The target was the CipC protein from Dikarya: MGFFENFSSHAEAHEEVMNAPHKASLSHELIAGAAAYEAAKAYEDHVQRNGKPESHAKAKEILAGFAGAFTDRIIETKGLDFIDREKVKRQAHEHAEDALGREY

The starting antibody Fv, numbered sequentially along each chain, was: VH: QVQLVQSGAEVKKPGASVKVSCKASGYNFTFSSINWVRQATGQGLEWMGWINGYNGGTGYAQKFQGRVTMTRNTSISTAYMELSSLRSEDTAVYYCARFNPDVLSGSFAYWGQGTTVTVSS VL: QSVLTQPPSVSAAPGQKVTISCSGSSSNIGRSFVSWYQQLPGTAPKLLIYDNNKRPSGIPDRFSGSKSGTSATLGITGLQTGDEADYYCGTRDYSLGDANVFGGGTKLTVL

All structures and binding effects described here were computed, not measured, and may be mistaken.

## Heavy-chain N100→Q

The first mutant lengthened heavy-chain N100, a CDR-H3 residue with no consistent target contact, by one methylene. Computed binding went down sharply, and the starting design remained the incumbent. The mutant could not be placed reliably on the target. No direct contact explained the loss, though the shorter amide may have helped to shape the loop.

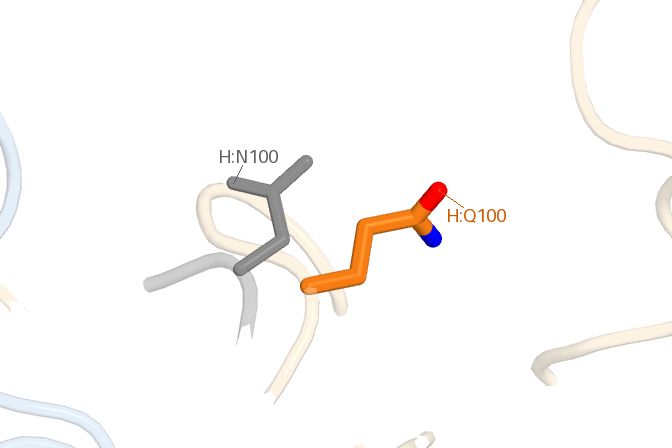
Heavy-chain N100→Q, with the old side chain in gray and the new one in orange; target residues, blue in close-ups, were too distant to draw here. These views use one predicted model apiece and draw its polar contacts as dashes; the description keeps to bonds found in a majority of the models.

## Heavy-chain P101→Q

Heavy-chain P101 in CDR-H3 rested against the target loop of G51, K52 and P53, and its backbone hydrogen-bonded to target H46. With glutamine there, computed binding fell, so proline stayed. The modelled complex was too uncertain to assign new contacts. The proline ring probably supplied both a compact surface and a backbone restraint that a flexible glutamine lacked.

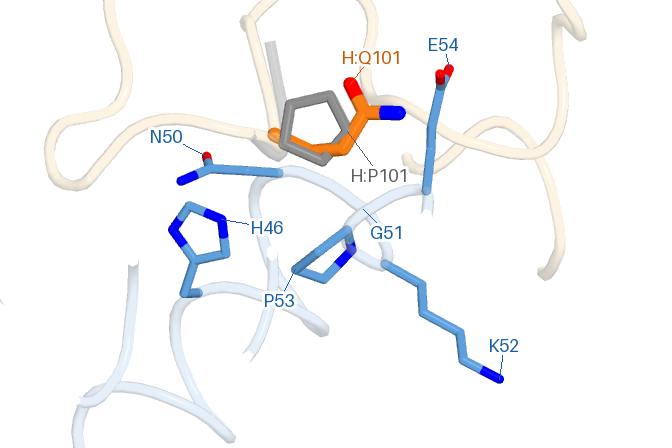
Heavy-chain P101→Q beside target H46 and the stretch from N50 to E54.

## Light-chain A99→L

Leucine replaced light-chain A99, a CDR-L3 residue that only grazed target R49. Computed binding went down, and the substitution was dropped. No dependable binding geometry emerged, but one plausible reading was that this part of the loop had little room for a larger, branched side chain.

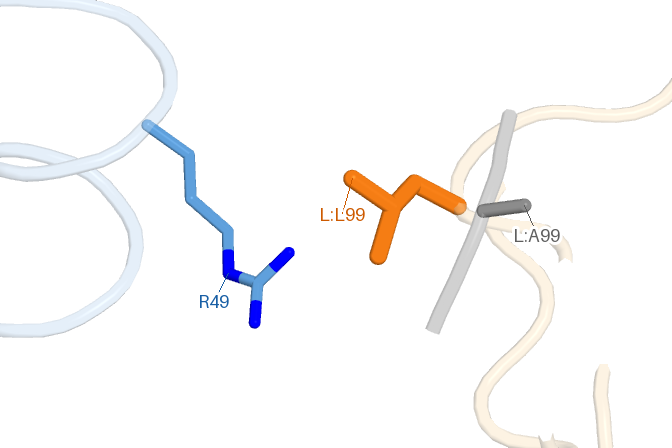
Light-chain A99→L with target R49.

## Heavy-chain N55→F

In CDR-H2, heavy-chain N55 formed a hydrogen bond with target Q48. Changing it to phenylalanine left computed binding about level, and the incumbent kept its asparagine. The ring lay against Q48 in place of the hydrogen bond. Either the new packing made up for the polar contact, or neither interaction contributed much.

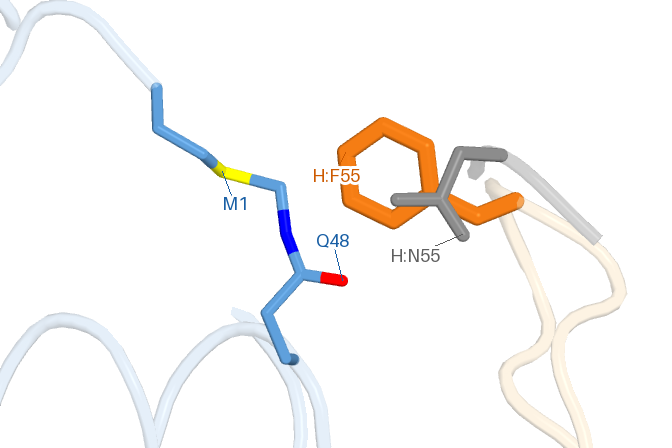
Heavy-chain N55→F with target M1 and Q48.

## Light-chain R92→N

Light-chain R92 in CDR-L3 made a salt bridge with target D45 while lying against the similarly charged target R49. Asparagine at this position lowered computed binding and was not retained. Its contacts could not be read with confidence. The bridge and the reach of the long arginine side chain were probably worth more than any relief from repulsion by R49.

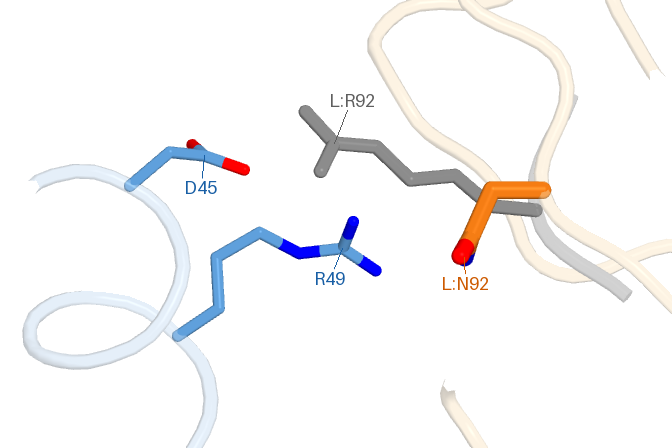
Light-chain R92→N near target D45 and R49.

## Heavy-chain D102→A

This mutant removed the carboxylate of heavy-chain D102 in CDR-H3. The aspartate hydrogen-bonded to the backbone of target E54 and touched both E54 and K58, although this put it near the negative charge of E54. Computed binding dropped steeply, and the incumbent stood. The prediction settled on no clear arrangement. Alanine has no side-chain group to accept a hydrogen bond, which suggested that the bond outweighed the nearby like charge.

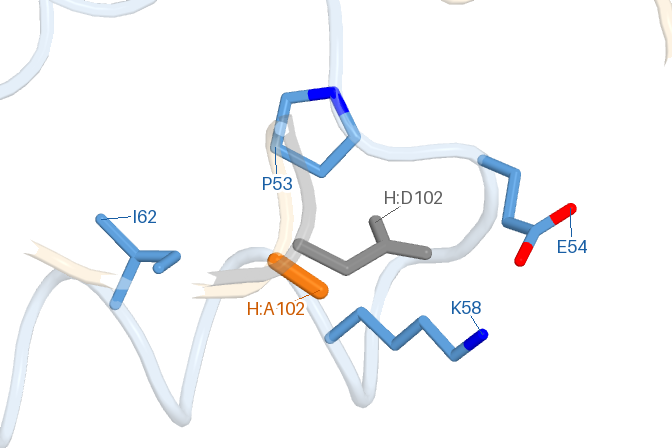
Heavy-chain D102→A among target P53, E54, K58 and I62.

## Light-chain F33→R

Light-chain F33 in CDR-L1 sat against F66 on a target helix. Substituting arginine sent computed binding far down, so phenylalanine was kept. There was no trustworthy model of the bound mutant. A likely cost was the exchange of a flat, nonpolar partner for F66 for a flexible, charged group that is expensive to remove from water.

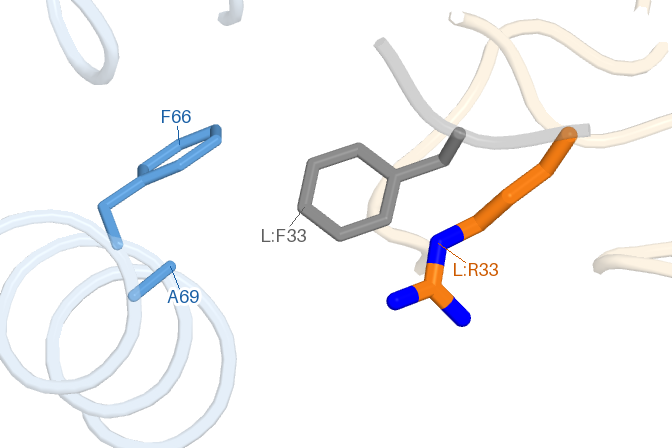
Light-chain F33→R with target F66 and A69.

## Heavy-chain G106→D

Aspartate was introduced at heavy-chain G106, a CDR-H3 position that had no persistent contact with the target. Computed binding went up, and this mutant became the incumbent. D106 formed a salt bridge with target R49 and a hydrogen bond with target N50, while heavy-chain S33 lost its packing against N50. The added polar contacts probably accounted for the gain. A negative charge may have been especially useful here because R49 also lay close to the positive light-chain R92.

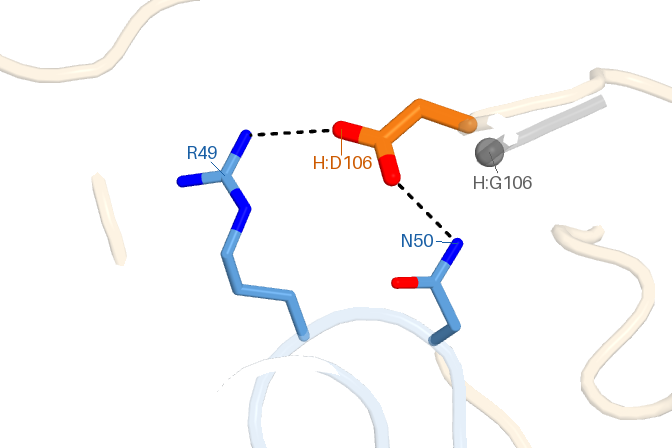
Heavy-chain G106→D with target R49 and N50.

## Heavy-chain F31→N

Heavy-chain F31 in CDR-H1 met target K52 through a hydrogen bond between their backbones. When it was changed to asparagine, computed binding rose, and the substitution was carried forward with D106. N31 kept the same backbone bond, so the contacts did not explain the improvement. A small polar side chain may simply have suited a position where the aromatic ring had found no target surface to cover.

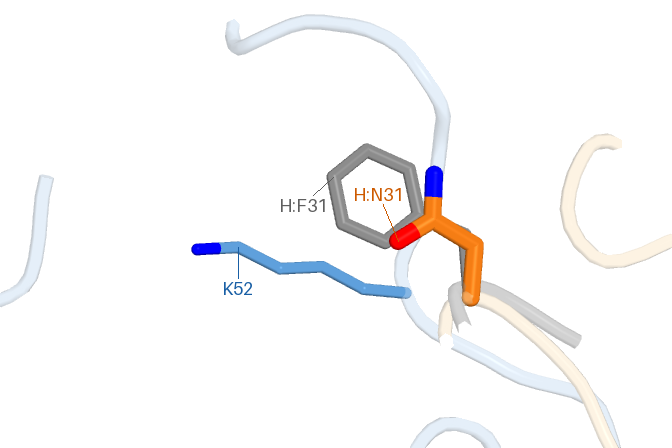
Heavy-chain F31→N next to target K52.

## Light-chain D98→P

In the incumbent, light-chain D98 of CDR-L3 hydrogen-bonded through its backbone to target R49 and lay near the like charge of target D45. Proline took computed binding down and was set aside. P98 made only marginal contact with R49, and the hydrogen bond was gone. Its ring may have bent the backbone away from the geometry needed for that bond, costing more than removal of the charge could repay.

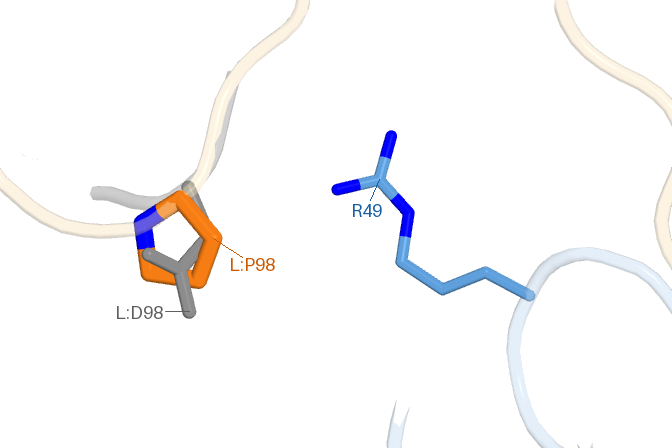
Light-chain D98→P beside target R49.

## Heavy-chain D102→Y

Tyrosine was next to replace heavy-chain D102, which still bonded to the backbone of target E54 and lay against E54 and K58. The fall in computed binding was large, and aspartate again stayed. As with alanine, the bound arrangement was unresolved. That both a small and a large replacement fared so poorly pointed to a need for a short hydrogen-bond acceptor, perhaps helped by its negative charge near K58.

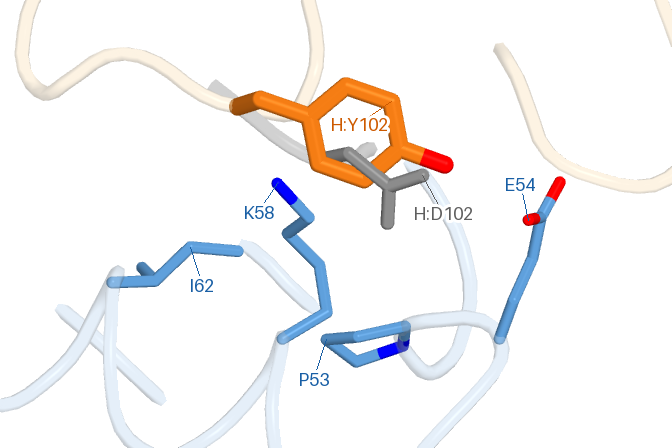
Heavy-chain D102→Y with target P53, E54, K58 and I62.

## Light-chain R31→L

Light-chain R31 in CDR-L1 held a positive charge close to that of target R73. With neutral leucine in its place, computed binding went down, leaving the incumbent unchanged. L31 nestled against target F70 and R73, so the loss came despite new packing and the removal of a like-charge pair. The contacts gave no reason for it, although a polar residue may have been easier to accommodate there.

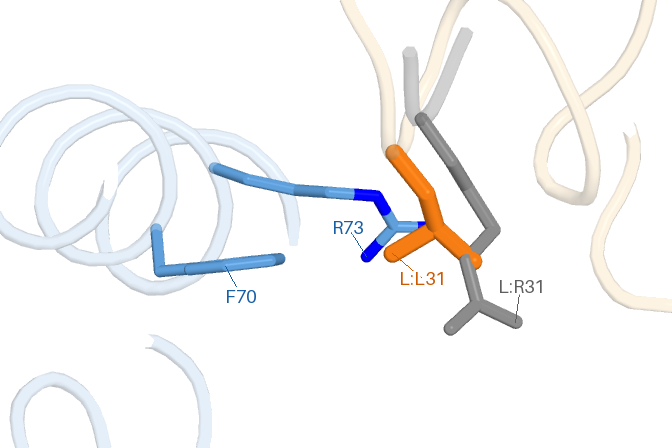
Light-chain R31→L with target F70 and R73.

## Heavy-chain V103→G

Heavy-chain V103 in CDR-H3 made only light contact with target H46 and I62. Cutting it back to glycine reduced computed binding, and valine was retained. G103 still brushed H46, but contacts shifted around it. Heavy-chain D102 gained a salt bridge with target K58, and the backbone hydrogen bond to H46 passed from heavy-chain P101 to L104. Heavy-chain N31 lost its backbone bond with target K52, and heavy-chain F99 lost its packing against target R49. Such scattered changes suggested that valine helped hold the loop in a shape that glycine relaxed.

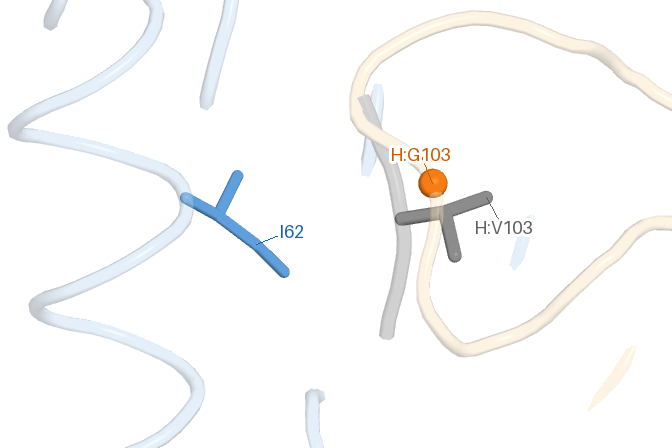
Heavy-chain V103→G with target I62.

## Light-chain N100→S

Light-chain N100 in CDR-L3, which hydrogen-bonded to target R49, was shortened to serine. This raised computed binding, and S100 joined heavy-chain N31 and D106 in the incumbent. Serine also hydrogen-bonded to R49, so no new contact accounted for the difference. The smaller hydroxyl side chain may have made that bond more comfortably among the many antibody residues surrounding the arginine.

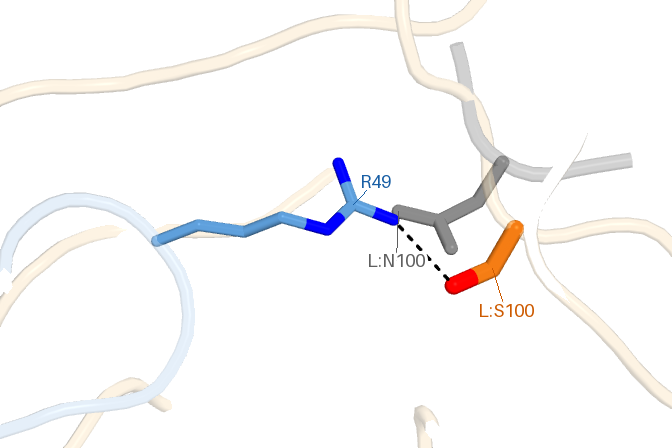
Light-chain N100→S beside target R49.

## Light-chain F33→L

By this stage, light-chain F33 lay against both F66 and A69 of the target. Leucine kept the position hydrophobic while removing the ring. Computed binding went down by a wide margin, and the mutant was discarded. L33 held no stable target contact. Across the interface, heavy-chain S33 lost its backbone bond with target N50 and gained a hydrogen bond to the backbone of target Q48. Hydrophobicity alone seemed insufficient, probably because leucine lacked the reach and flat face of phenylalanine.

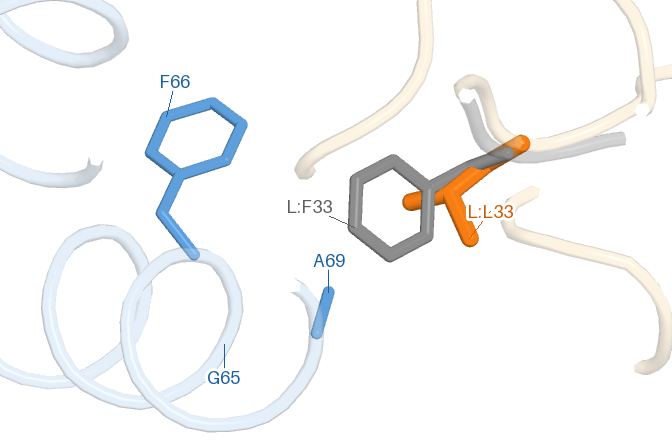
Light-chain F33→L with target G65, F66 and A69.

## Light-chain F33→M

Methionine, longer and more flexible than leucine, then replaced the same light-chain ring facing target F66 and A69. Computed binding again fell heavily, and F33 stayed. M33 likewise made no lasting contact with the target. Taken together, arginine, leucine and methionine suggested that this helical patch called for a broad, rigid aromatic surface, which neither length nor nonpolar character could replace.

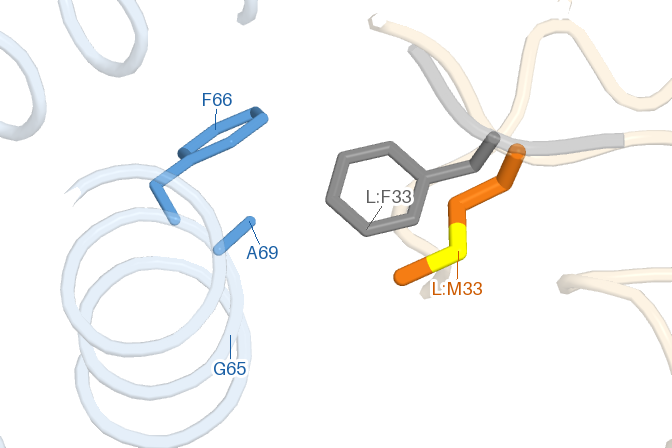
Light-chain F33→M near target G65, F66 and A69.

## Heavy-chain F99→P

Heavy-chain F99, near the base of CDR-H3, leaned on target R49 and N50. With proline there, computed binding went up, and the mutant became the incumbent. P99 kept only the contact with N50, but heavy-chain S32 gained a hydrogen bond to the N50 backbone, and heavy-chain P101 now touched N50 as well. The smaller, more constrained residue may have let the heavy-chain loops settle more closely around N50, outweighing the lost contact with R49.

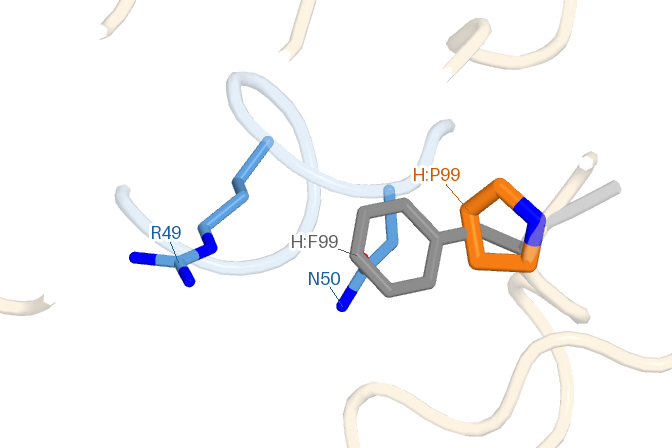
Heavy-chain F99→P with target R49 and N50.

## The final design and what the target favored

The best design combined heavy-chain F31→N/F99→P/G106→D with light-chain N100→S. Its computed binding was far above that of the start, and its interface was predicted with confidence.

Its sequence was: VH: QVQLVQSGAEVKKPGASVKVSCKASGYNFTNSSINWVRQATGQGLEWMGWINGYNGGTGYAQKFQGRVTMTRNTSISTAYMELSSLRSEDTAVYYCARPNPDVLSDSFAYWGQGTTVTVSS VL: QSVLTQPPSVSAAPGQKVTISCSGSSSNIGRSFVSWYQQLPGTAPKLLIYDNNKRPSGIPDRFSGSKSGTSATLGITGLQTGDEADYYCGTRDYSLGDASVFGGGTKLTVL

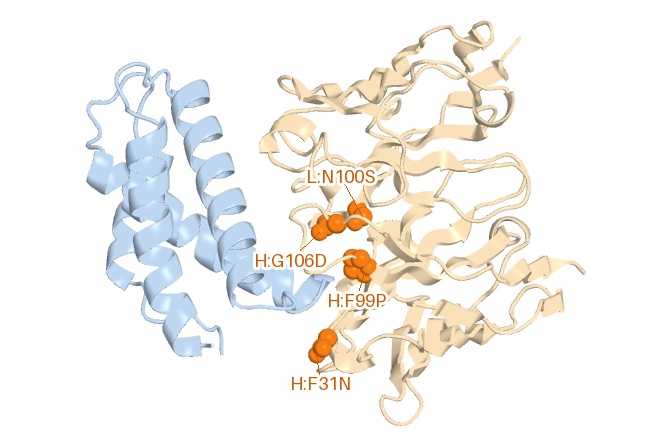
The whole final complex, with the target in pale blue, the antibody in pale orange and the side chains that differ from the start as orange spheres.

The predictions favored a close, largely polar fit around target R49 and N50, at the end of a helix. An acidic residue at heavy-chain 106 engaged both, a small hydrogen-bonding residue at light-chain 100 served R49, and light-chain R92 reached alongside to pair with target D45. Prolines at heavy-chain 99 and 101 lay against N50. Heavy-chain N31, S32, S33 and N52 hydrogen-bonded to the target backbone between Q48 and K52, and heavy-chain W50 covered Q48 and R49. Of that last group only position 31 was varied, and it did better as a small polar residue than as an aromatic one.

Beyond this center, predicted binding depended strongly on aspartate at heavy-chain 102, facing the target E54 backbone and K58, and on phenylalanine at light-chain 33, facing target F66 and A69. Heavy-chain L104 added nonpolar contact with target I62, G65 and F66, though it was never substituted. Heavy-chain 55 was more permissive, accepting asparagine or phenylalanine about equally.

The predictions argued against replacing the light-chain F33 ring with a nonaromatic side chain, adding bulk at light-chain 99 or putting proline at light-chain 98. They also favored keeping heavy-chain N100 and V103, which touched the target little but may have shaped CDR-H3. Finally, a nearby like charge was a poor reason to change a residue: every neutral replacement tried for light-chain R31, R92 or D98, or for heavy-chain D102, sent computed binding down.